Scientist: The target is the curli assembly protein CsgC from Alcaligenaceae: MITADSDIQAWLEAASRAQPSLIVPYVRSGHQATLRYRVEASKEGRSGKSVLKQGGSVTIYPGQAVNLGTMSLTREAGDVCSVVLSLYEKEKIVGNYRFDCPQISRGD

The starting antibody Fv, numbered sequentially along each chain, is: VH: DVQLVESGGGLVQPGGSLRLSCTVSGISVSNNLMTWVRQAPGKGLEYIGYIDKYGETDYADSVKGRFTISKDTSKNTVYLQMNSLRAEDTAVYYCARLGEALLGLDLWGQGTLVTVSS VL: DIQMTQSPSTLSASVGDRVTITCQSSQNAGDDYGISWYQQKPGKAPKLLIYWADELKSGVPSRFSGSGSGTEFTLTISSLQPDDFATYYCAGAGYDDRVTFGQGTKLEIK

Predicted complex (target, then binder):
């Protein structure tokens, strides 16, 4: 299920050859908000399943893209890898976003 | 209306095994982090472990290797398999939901008593 | 794991008193740990009162409040009511989904 405030945007930083395991979520809001967040990154493949969990709080000013911290999750070919970002105001969920993990472009 | 109902408690001898069930309604165990917490008679609360929405588990050191948490999403039920039981495992066992974003244990069952005695 | 040390073990008070229960964490909670408070009456499951150290759970009377940061946290009942005689627990929860409870404080009628 995706639950989102209409003026909140979220994304992951593009993959980097220097640090290919990094997962760095970003958010932007059209209004000032103070939110708690939870980031869950998971992979599953031949080696089994791994799940990373972290979170924190952030104040977002209108138009400002905010980094929500960094996770490192090493992946192998064929792994299924996803990231779920959840945003909260007190007890209320105000955003729930699902991403594929960033991938390095082939042929570079 | 969320309800968590524990069952399967009873009297068991040391070294024995017992499986507890937590039947859940109003929320889905597949979308929630479910926990077990125990309380020995007259004592405080002790966190046992969890099963999350991905099926990952973790356990307190006091029970690691002896207890296993699992779930059956088709029955909306969480299980605690307890093996190699000891007298110090005597407690009321609670099933609880851990709220996301560190909201704490916001939903609890009423508990089921396990007595480990010869 | 974060450890929670709770004091006092037992507290005697009268209806109308202001009472304070203290919980100390073994490390700075910061944004990495959520501090919560629970009330438990005999024969009943615990009930969540406070989350994130100072946020009142919906439906909990406003005479309950939480405060603190870093390693020191308090639960305050501003004017004790007969229904408030119970055992209180603090807990620290991390994003690794591990929870550690304090030892509990039994609040008794004087």

Colleague: All structures and binding outcomes here are computed predictions, not laboratory measurements.

Scientist: What does VL Y95L do in CDR-L3?

Colleague: The modelled interaction gets weaker, so tyrosine stays. It lies against target R38, Q54, G55 and G56 and hydrogen bonds to the G56 backbone. With leucine, the complex cannot be placed reliably. A flat ring probably suits the exposed strand surface over those glycines.

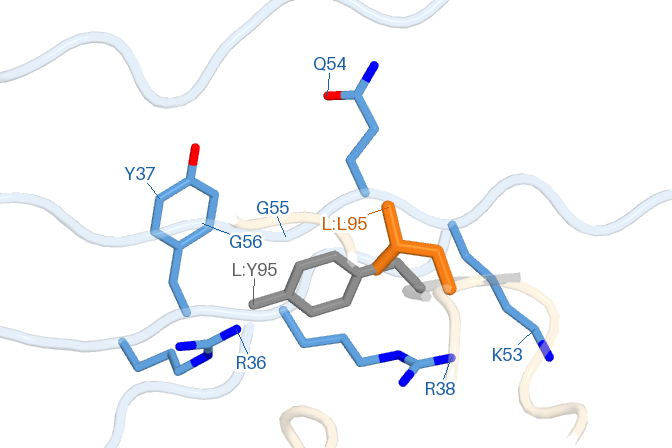
VL Y95L near target R38 and Q54 to G56, with the old side chain gray, the new one orange and target residues blue. The close-ups each come from a single predicted structure, whose polar contacts are dashed; some don't hold up in repeat predictions, and the text doesn't count them.

Scientist: And VH L33I, in CDR-H1?

Colleague: Predicted affinity is higher, making this the best design so far. Leucine has no lasting contact, and isoleucine only grazes target R38. The benefit may be indirect: VH E100 now rests against R38 and VH L103 against target Y88, although E100 also comes near the like-charged target E40.

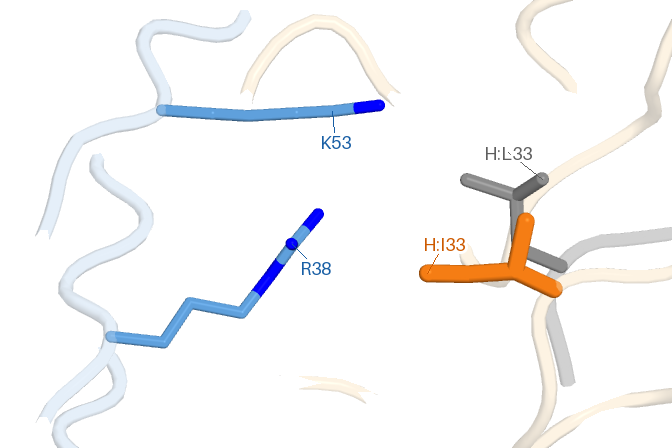
VH L33I beside target R38 and K53.

Scientist: How about VL S58K in CDR-L2?

Colleague: The calculation disfavors it, and serine is kept. Serine hydrogen bonds to target E91 through both backbone and side chain, whereas lysine hardly reaches it. VL Y95 also loses its hold on target Y37 and R38. A small, well-placed donor seems more useful here than an opposite charge.

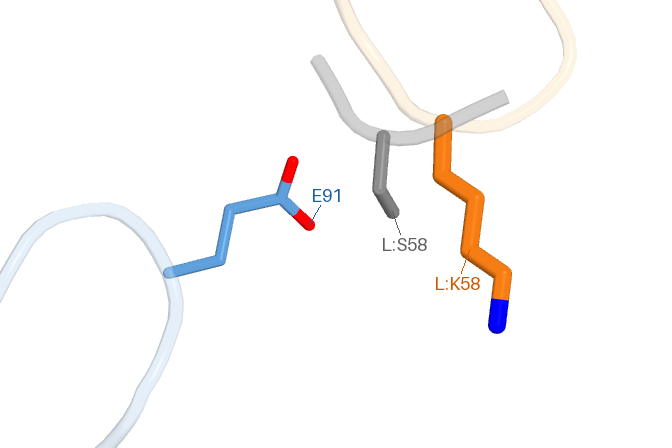
VL S58K beside target E91.

Scientist: What about VH L103P in CDR-H3 with VL Y51D in the framework?

Colleague: Predicted affinity is lower, so neither is retained. The leucine leans on target Y88 and E91, while the tyrosine covers target K90 and E91 and hydrogen bonds to the E91 backbone. Neither replacement keeps steady contact. Both shorter side chains may leave this patch uncovered, but their effects cannot be separated.

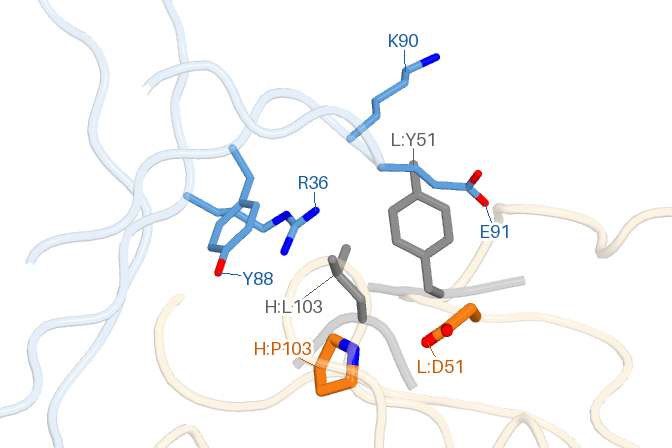
VH L103P and VL Y51D with target Y88, K90 and E91.

Scientist: Suppose we combine VH K53N in CDR-H2 and VL K57N in CDR-L2?

Colleague: The modelled interaction gets much weaker, and both lysines stay. VH K53 forms a salt bridge with target E40, and VL K57 with target E91. Short, neutral asparagine only brushes E40 and does not hold E91. Losing these charge pairs is the likely cost.

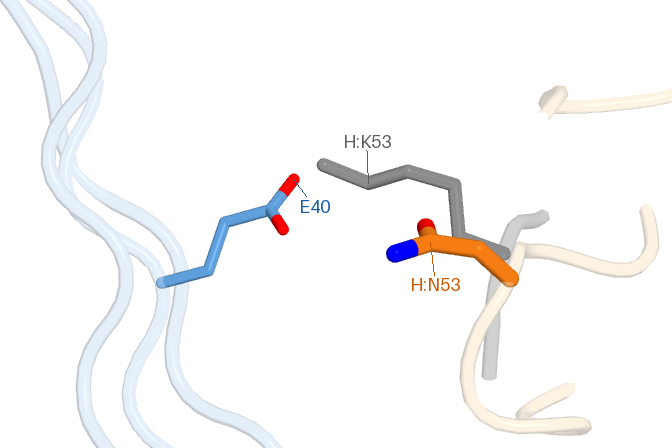
VH K53N beside target E40.

Scientist: And VH K53L alone?

Colleague: It is strongly disfavored by the calculation and is dropped. Leucine cannot form the salt bridge with target E40, and no dependable binding arrangement emerges. This variant isolates the position, suggesting that the lysine's charge and reach matter in their own right.

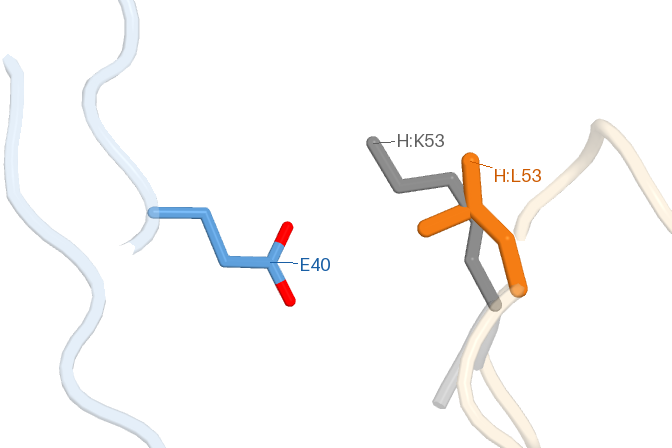
VH K53L beside target E40.

Scientist: What happens with VH E100P in CDR-H3?

Colleague: The modelled interaction gets stronger, and this becomes the best design so far. Glutamate contacts target R38 and hydrogen bonds to target Y88, but sits near target E40. Proline keeps only the contact with Y88. Relief from charge repulsion, perhaps with a stiffer loop, seems to outweigh the lost hydrogen bond.

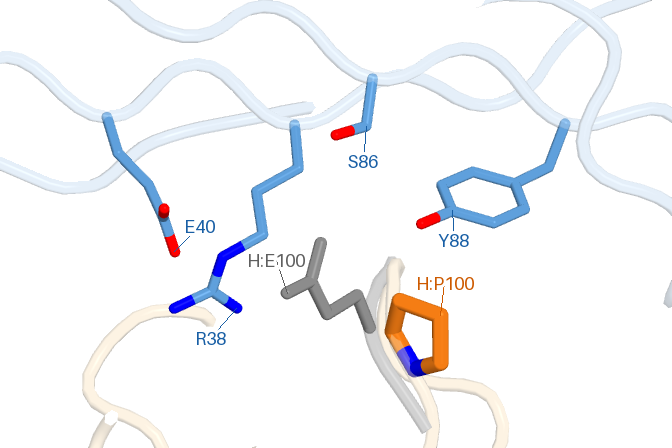
VH E100P among target R38, E40 and Y88.

Scientist: How does VH I33R fare with VL W52Y in CDR-L2?

Colleague: Predicted affinity is much lower, so both are discarded. Where isoleucine skims target R38, arginine presses its positive charge against it, though it gains a salt bridge to target E40. Tyrosine contacts target R36 and K90 just as tryptophan does. The hydrogen bonds from VL D31 to target S57 and from the VL S58 backbone to target E91 disappear. Repulsion is plausible, but the smaller ring could also contribute.

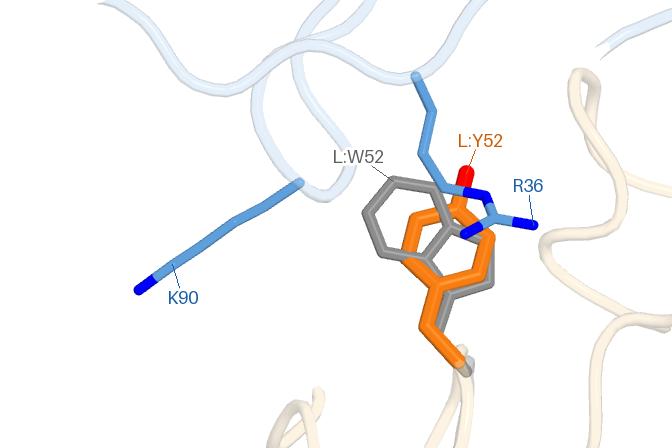
VL W52Y beside target R36 and K90.

Scientist: What does VH Y54N do in CDR-H2?

Colleague: It weakens the modelled interaction, and tyrosine remains. The tyrosine lies across target E40, K49 and V51, hydrogen bonding to E40 and, through its backbone, to K49. Asparagine only fleetingly meets E40 and K49, and the VH K53 salt bridge goes too. The ring may help position its neighbor.

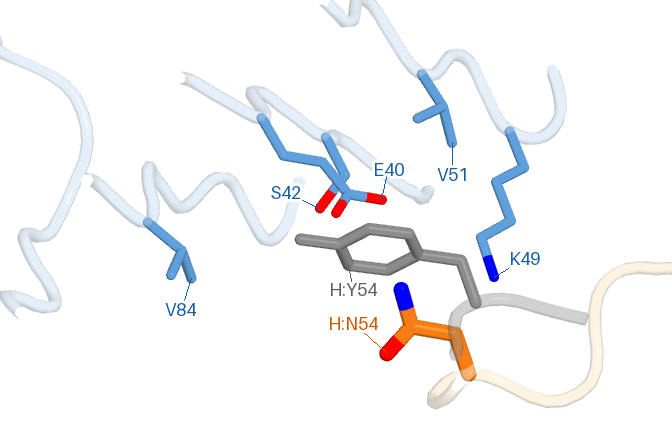
VH Y54N near target E40, K49 and V51.

Scientist: And VH A101L in CDR-H3?

Colleague: The calculation disfavors it heavily, so alanine stays. Alanine sits against target Y88, while leucine also reaches target R36, Y37 and R38. VL Y51 comes away from target K90 as VL E55 moves onto it. The added contacts don't explain the loss, though leucine may crowd a tight space.

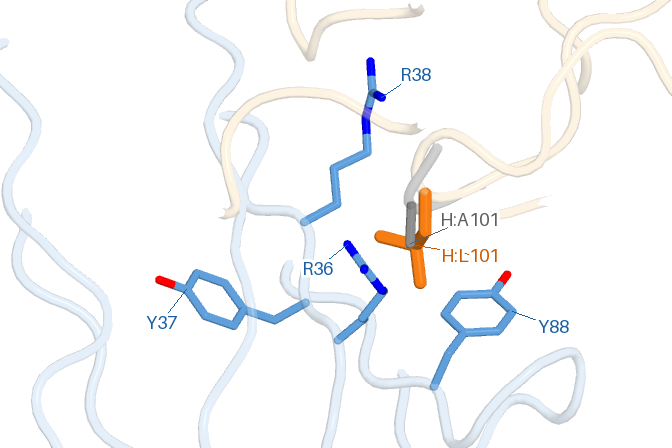
VH A101L among target R36, Y37, R38 and Y88.

Scientist: What about VH L103M with VL Y51F?

Colleague: Predicted affinity is essentially unchanged, and the pair is not adopted. Methionine keeps leucine's contact with target E91 and adds Y88. Phenylalanine still covers target K90 and E91, without the hydrogen bond to the E91 backbone. Alongside the proline and aspartate variant, this suggests that bulk matters more here than the hydroxyl, although opposing effects could cancel.

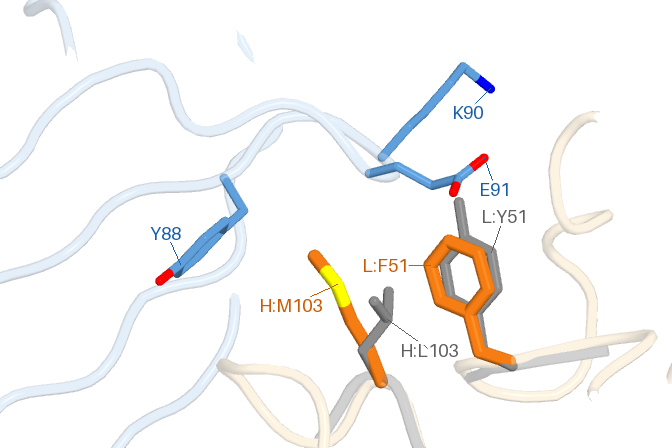
VL Y51F and VH L103M with target Y88, K90 and E91.

Scientist: How does VH Y54D do together with VL D54S in CDR-L2?

Colleague: The modelled interaction is far weaker, and neither carries forward. VH D54 gives up the tyrosine's packing and hydrogen bonds and puts a negative charge near target E40. The VH K53 salt bridge breaks again. VL position 54 has no steady contact either way, so the VH mutation is the likelier cause, with repulsion compounding the loss of the ring.

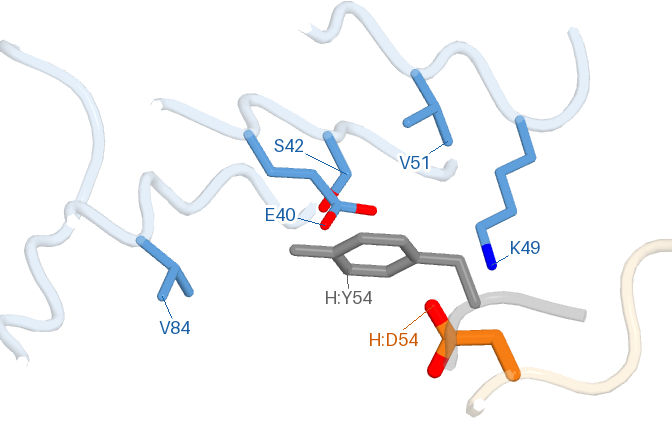
VH Y54D near target E40, K49 and V51.

Scientist: And VH E56Q in CDR-H2 with VL A29V in CDR-L1?

Colleague: The calculation favors this variant, now the best design so far. Glutamate lightly touches target V51, and glutamine also skims target K53. VL position 29 stays off the target. VH Y50 gains a hydrogen bond to target K53, VH P100 meets target R38, and VH L102 replaces L103 against target E91, while VL Y51 and Y95 each lose some contact. Less negative charge near the acidic VH D52 may help, but neither mutation can be credited alone.

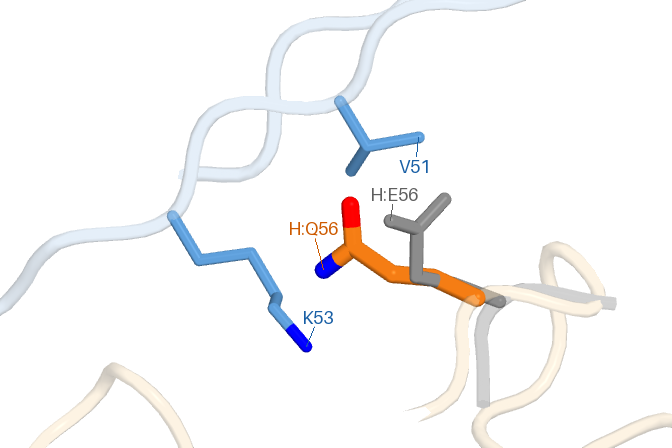
VH E56Q beside target V51 and K53.

Scientist: What does VH N31D change in CDR-H1?

Colleague: Predicted affinity stays about level, so asparagine is kept. Neither residue engages the target steadily. The hydrogen bond from VH Y50 to target K53 disappears at no evident cost.

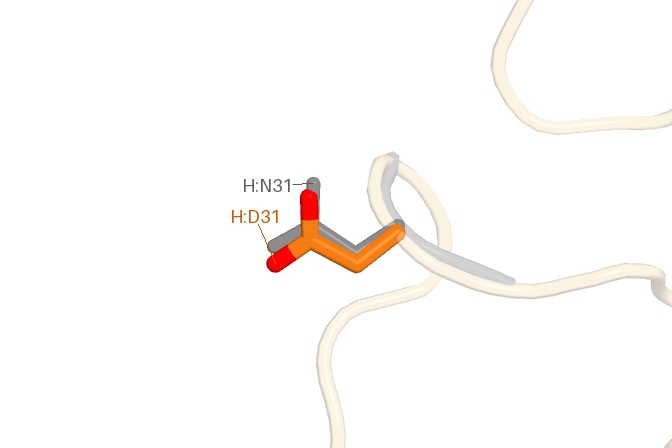
VH N31D, with no target residue close enough to draw.

Scientist: What about VH G55D in CDR-H2 with VH G99S in CDR-H3?

Colleague: Predicted affinity rises, and both are kept. Neither glycine has a steady contact. Aspartate just reaches target K49, while serine remains clear of the target. VL Y51 regains target K90, and VL Y95 loses its hydrogen bond to the target Y37 backbone. Weak charge attraction or less flexible loops could help, but the contacts don't settle it.

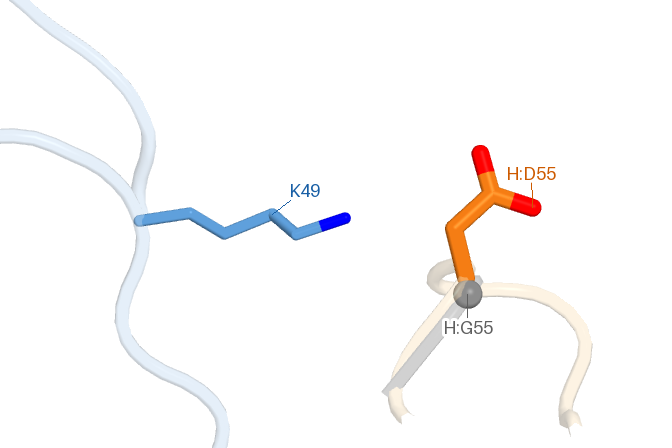
VH G55D beside target K49.

Scientist: Which design is best overall?

Colleague: That last variant, carrying VH L33I, G55D, E56Q, G99S and E100P with VL A29V. Its predicted affinity is far higher than that of the starting design, and its interface is modelled with confidence. Its sequence is: VH: DVQLVESGGGLVQPGGSLRLSCTVSGISVSNNIMTWVRQAPGKGLEYIGYIDKYDQTDYADSVKGRFTISKDTSKNTVYLQMNSLRAEDTAVYYCARLSPALLGLDLWGQGTLVTVSS VL: DIQMTQSPSTLSASVGDRVTITCQSSQNVGDDYGISWYQQKPGKAPKLLIYWADELKSGVPSRFSGSGSGTEFTLTISSLQPDDFATYYCAGAGYDDRVTFGQGTKLEIK

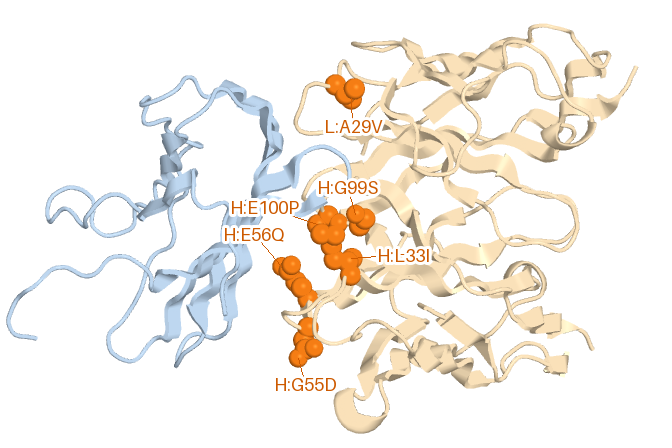
The whole final complex, with the target pale blue, the binder pale orange and side chains that differ from the start as orange spheres.

Scientist: So what does this target want from a binder?

Colleague: The predictions favor complementary charges and aromatic rings across its strands. Target E40 is best met by lysine at VH 53 and tyrosine at VH 54, while tyrosine at VL 95 covers target R38, Q54 and G55. VH D52 and VL D97 pair with target K53, and D97 also with R38, though neither aspartate is varied here. Near target R38 and Y88, the calculation prefers compact, uncharged residues: isoleucine at VH 33, proline at VH 100 and alanine at VH 101. At the target loop holding K90 and E91, it favors serine at VL 58 and, less certainly, lysine at VL 57 and an aromatic ring at VL 51.

The predictions argue against removing the VH 53 lysine or the tyrosines at VH 54 and VL 95, and against leucine's bulk at VH 101. They also suggest avoiding acidic side chains close to target E40 and, more tentatively, arginine against target R38.